Interviewer: Which surface of the target does this nanobody cover?

Designer: A patch of proline-rich loops and neighbouring strands on a cupin domain-containing protein from Terriglobus. Every structure and binding outcome here comes from computational prediction, not measurement.

Interviewer: The target sequence is: MFGEPVELVLTSDKTNGMFSIGRQTCKPGSGTPPHVHQHEDEVFSVVTGHFEIFNGESWTEIPKNGIIFAPRGGVHCFRNCGDTDGTIQFICSGDRFDIFLEGLSRYVLPQDVQAIVDYSATYGITYPTLPPPSA

The starting binder, numbered sequentially rather than by an antibody scheme, is: QVQLQESGGGLVQAGGSLRLSCVASGRDISDWSMVWFRQAPGKERKFVAAIKFGKTYYAESVKGRFTISRDNAKNTVHLQMNSLKPEDTAVYYCHSFKIGEPYAYWGKGTQVTVSS

What comes of S to G at position 33 with F to Y at position 97?

Designer: That variant is a much poorer predicted binder. Originally, F97 in CDR3 lies against target L109, P110 and L130, while S33 in CDR1 grazes P110. Afterwards no reliable pose emerges, so neither edit can be singled out.

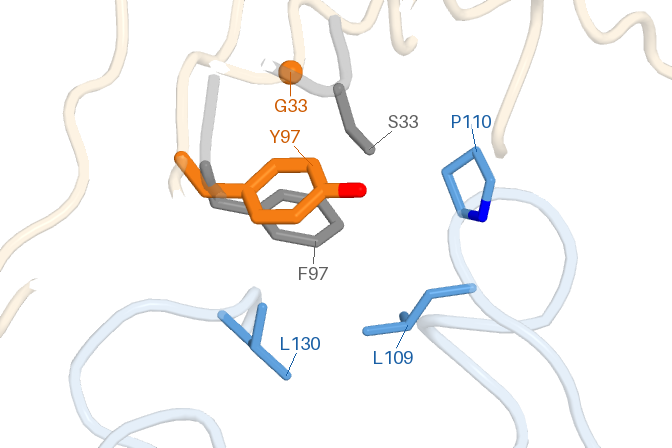
S to G at position 33 and F to Y at position 97, old side chains gray and new orange, with target L109, P110 and L130 in blue. Here and below, any dashes link polar atoms that lie close in one sampled model; the description keeps to bonds found in a majority of the models.

Interviewer: And Y to W at position 57 with G to T at position 100?

Designer: A far better predicted binder results, and becomes the incumbent, the design to beat. W57 in CDR2 keeps tyrosine's contacts with target P110 and Q111. In CDR3, G100 offered a backbone hydrogen bond to target R79; T100 bonds to target G29's backbone and rests against S30, G31 and R79, though binder I99 loses G31. The broader ring, the small polar side chain, or both may help.

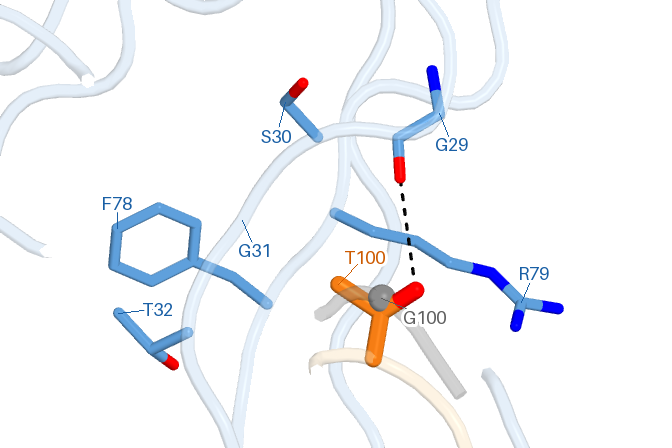
G to T at position 100, with target G29, S30, G31 and R79.

Interviewer: What about A to V at position 50?

Designer: It makes a much poorer predicted binder. This CDR2 residue still meets target P110, but binder S33 loses P110 and framework F37 loses target V113. The extra bulk probably pushes the surfaces apart.

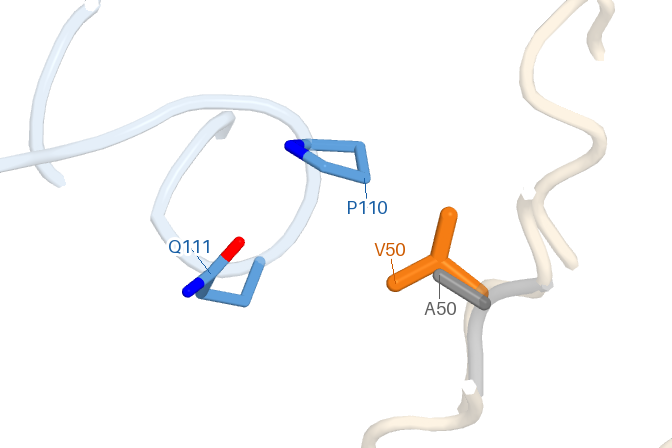
A to V at position 50, with target P110 and Q111.

Interviewer: V to N at position 35 with F to W at position 97?

Designer: The pair gives a far poorer predicted binder. V35 in CDR1 skimmed target P110, which F97 also covered, and now the binder has no dependable placement. Added polarity or an oversized ring could disturb this nonpolar patch.

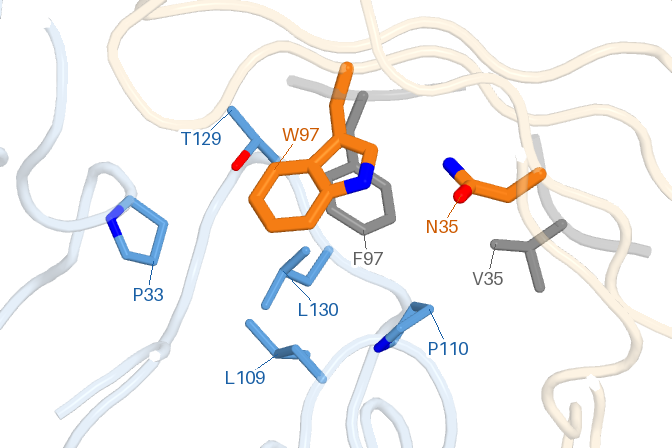
V to N at position 35 and F to W at position 97, with target L109, P110 and L130.

Interviewer: G to E at position 54 with I to V at position 99?

Designer: This is a better predicted binder, and both edits carry forward. Position 54 in CDR2 makes no lasting contact either way. The smaller V99 in CDR3 keeps target T32 and P33 but gives up L109. The contacts don't explain the gain.

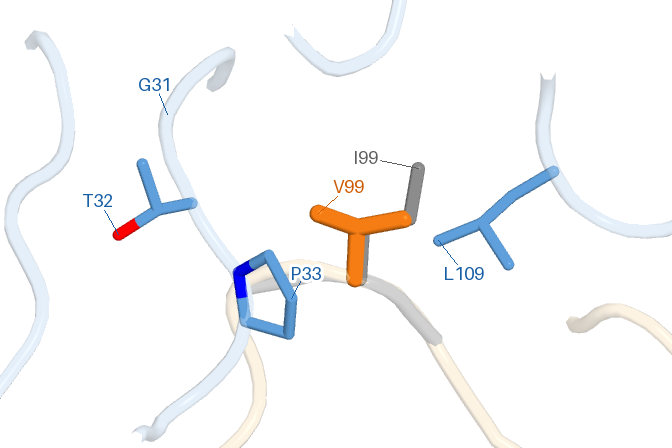
I to V at position 99, with target T32, P33 and L109.

Interviewer: How about T to I at position 100 with A to P at position 104?

Designer: The variant is a much poorer predicted binder. I100 still touches target G31 and R79 but loses the hydrogen bonds to G29 and R79, although binder W57 gains one to target Q111. P104 in CDR3 keeps alanine's contact with target T129. The missing hydroxyl or proline's rigid backbone may be responsible.

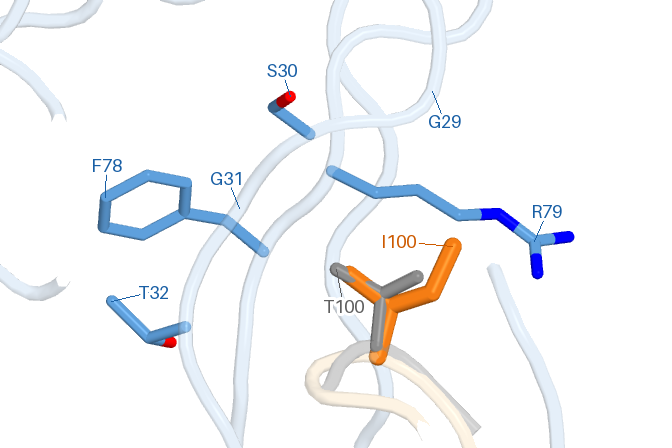
T to I at position 100, with target G29, G31 and R79.

Interviewer: V to N at position 35 with T to I at position 100?

Designer: Again, a far poorer predicted binder. No trustworthy pose shows what becomes of V35's light touch on target P110 or T100's hydrogen bonds, and the edits' effects can't be separated.

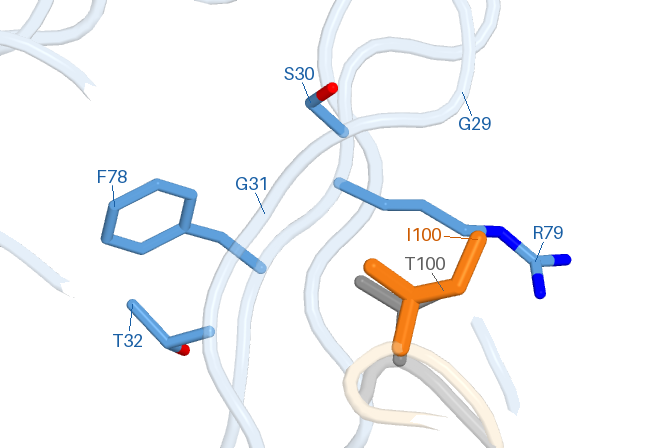
T to I at position 100, beside target G29, S30 and R79.

Interviewer: Y to E at position 103?

Designer: That yields a better predicted binder, the new incumbent. Both side chains at this CDR3 position only brush target T129, so the contacts offer no reason.

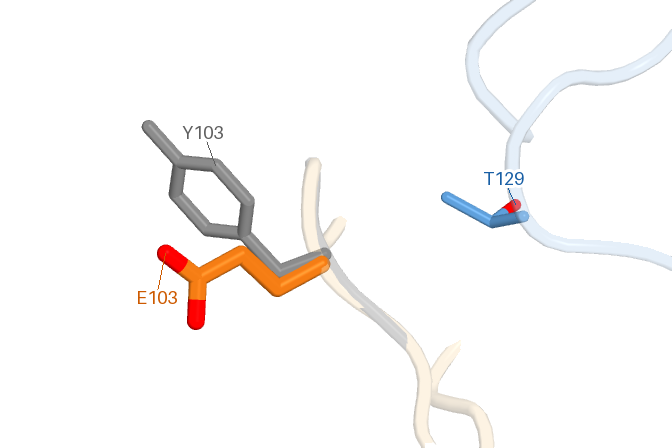
Y to E at position 103, with target T129.

Interviewer: V to L at position 99 with P to I at position 102?

Designer: Together they make a poorer predicted binder. L99 keeps target P33 but trades T32 for F2. In CDR3, P102 touched target F54, and I102 adds P34 and W59. Losing proline's stiffness or valine's fit may outweigh that wider reach.

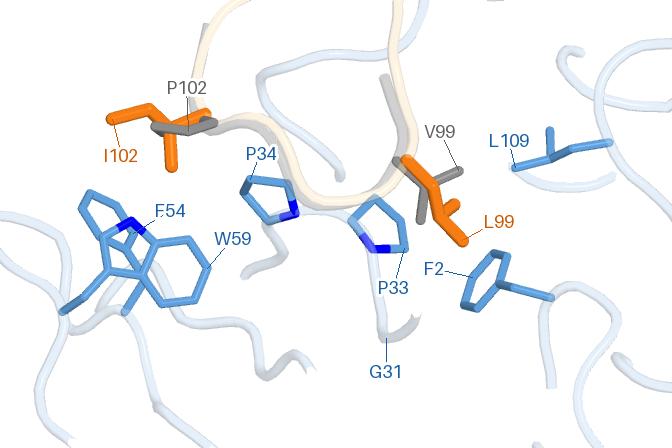
V to L at position 99 and P to I at position 102, with target F2, P33, P34, F54 and W59.

Interviewer: S to I at position 33 with K to D at position 52?

Designer: Predicted binding is about unchanged, so the incumbent stays. I33 touches target P110 as serine did, while D52 in CDR2 loses lysine's contact there. Binder W57 gains a hydrogen bond to target Q111, perhaps offsetting binder F97's loss of P110 and T100's lost bond to target G29.

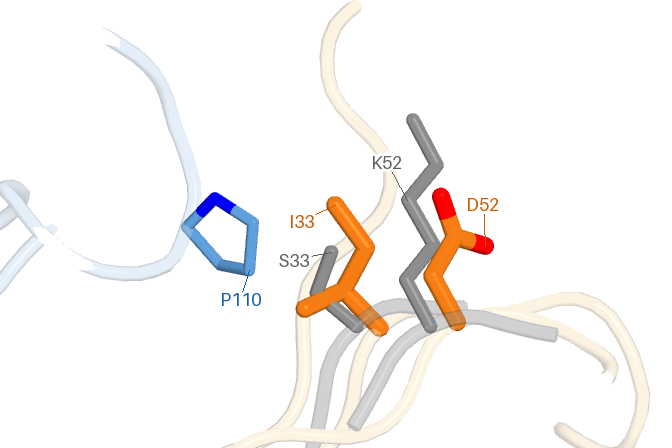
S to I at position 33 and K to D at position 52, with target P110.

Interviewer: A to I at position 50 with F to Y at position 97?

Designer: The result is a much poorer predicted binder. I50 still meets target P110, but Y97 retains only L130, losing L109 and P110. Binder S33, F37 and F47 also part from target P110, V113 and Q111, respectively. That resembles the crowding suspected with V50, though tyrosine's hydroxyl may contribute.

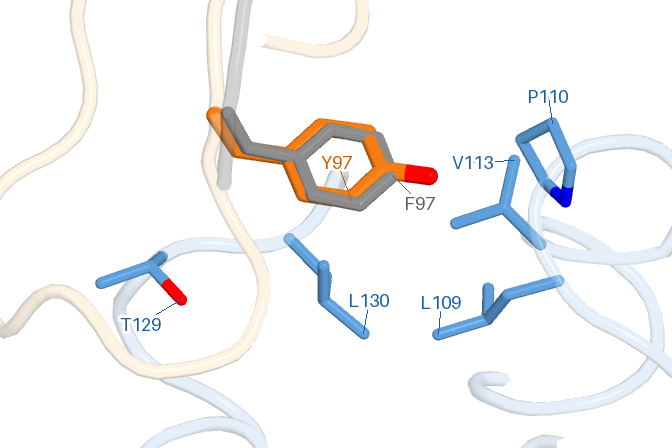
F to Y at position 97, with target L109, P110 and L130.

Interviewer: A to Y at position 50 with V to Q at position 99?

Designer: It is a far poorer predicted binder, with no convincing pose. A50 sat against target P110, and V99 against target T32 and P33. A ring may not fit the first spot, and a long polar chain may not suit the second.

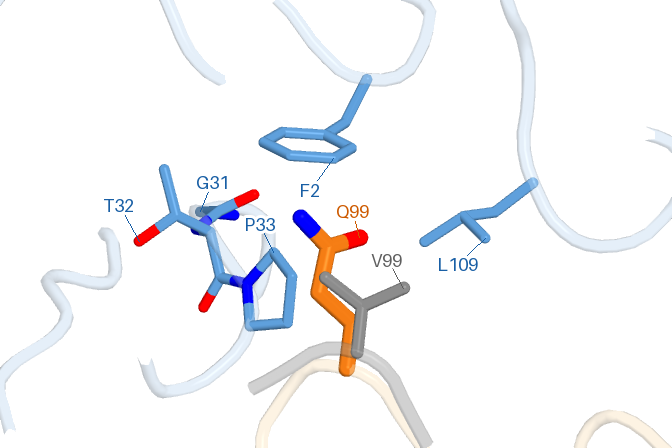
V to Q at position 99, laid onto the earlier design's pose, with target T32 and P33.

Interviewer: S to W at position 33 with W to H at position 57?

Designer: This variant is a poorer predicted binder. Both positions keep target P110, and H57 keeps Q111, but binder K52 loses P110. Bulky W33 may displace the lysine, or histidine may offer too little nonpolar surface.

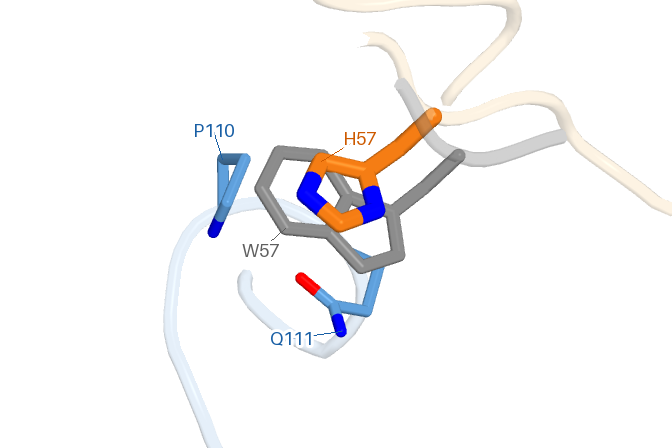
W to H at position 57, with target P110 and Q111.

Interviewer: What does K to D at position 52 do alone?

Designer: It gives a poorer predicted binder. Aspartate still reaches target P110 here, but presumably covers it less well than lysine's long hydrocarbon stem. I33 may therefore have compensated in the earlier pairing.

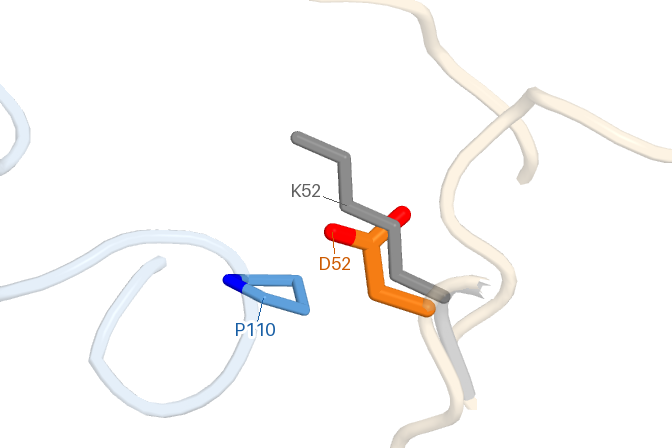
K to D at position 52, with target P110.

Interviewer: E to S at position 103?

Designer: The two are comparable predicted binders, and E103 stays. Serine, like glutamate, hardly reaches target T129. The earlier gain may owe more to removing tyrosine than to adding charge.

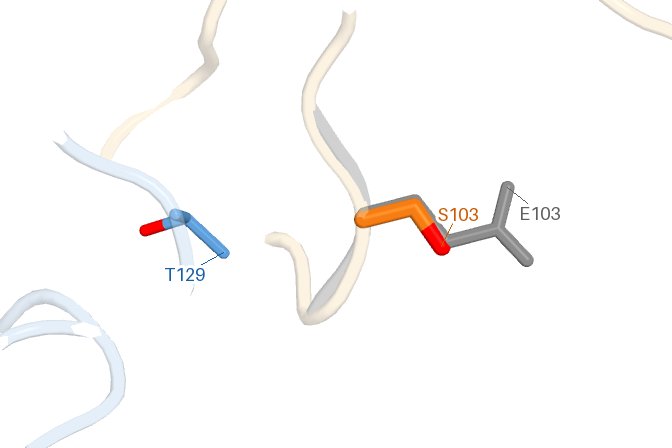
E to S at position 103, with target T129.

Interviewer: W to E at position 57?

Designer: That produces a much poorer predicted binder. Glutamate keeps target Q111 but loses P110. Aromatic faces stack well against proline rings, and a carboxylate is probably a weak substitute.

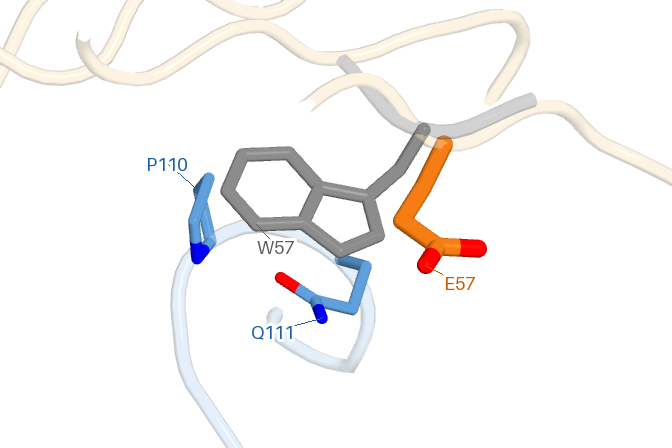
W to E at position 57, with target P110 and Q111.

Interviewer: A to L at position 104?

Designer: Leucine makes a far poorer predicted binder. It still touches target T129, while binder V35 and F97 gain target V113, and binder H95 gains target L130. These gains don't explain the drop, though the larger side chain may strain the fit.

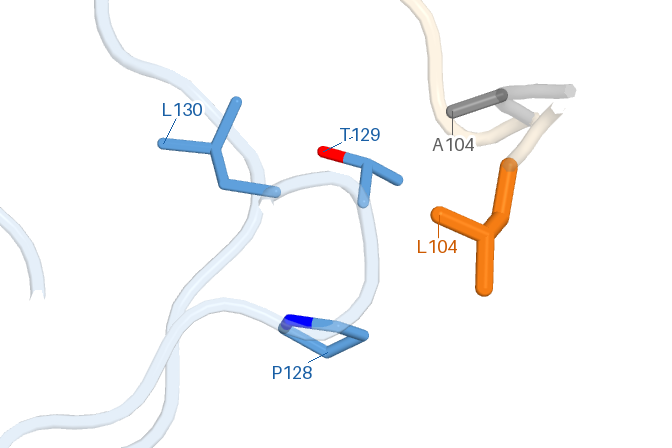
A to L at position 104, with target P128, T129 and L130.

Interviewer: Which design is best overall?

Designer: The incumbent carrying E54, W57, V99, T100 and E103, a far better predicted binder than the start, with a confidently modelled interface: QVQLQESGGGLVQAGGSLRLSCVASGRDISDWSMVWFRQAPGKERKFVAAIKFEKTWYAESVKGRFTISRDNAKNTVHLQMNSLKPEDTAVYYCHSFKVTEPEAYWGKGTQVTVSS

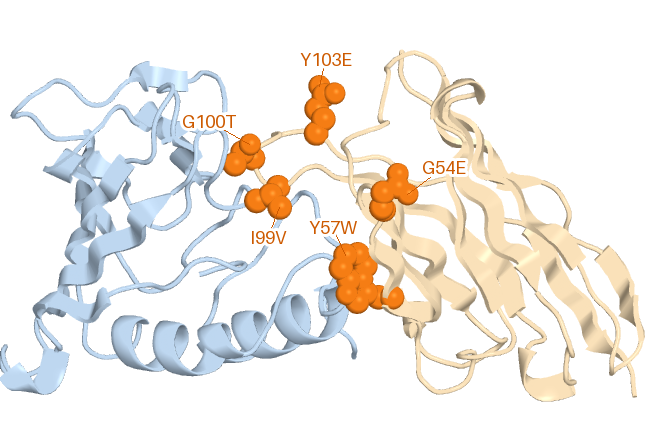
The whole final complex, target pale blue and binder pale orange, with side chains that differ from the start as orange spheres.

Interviewer: What does this target want from a binder?

Designer: The predictions favor a snug, largely nonpolar enclosure for target P110: the binder's broad aromatic W57, tiny A50, long K52 and F97. At the target's G29 to P33 loop they favor compact V99 and hydrogen-bonding T100, though each arrived alongside another edit. Binder P102 covers target F54, and binder H95 and small A104 hold target T129. Framework F37, F47 and W106 add aromatic contact around target Q111, V113 and P131.

They argue against bulk at binder positions 50 and 104, acidic residues at 52 and 57, and tyrosine at 103. On paired edits alone, they also disfavor larger rings at 97 and isoleucine at 100.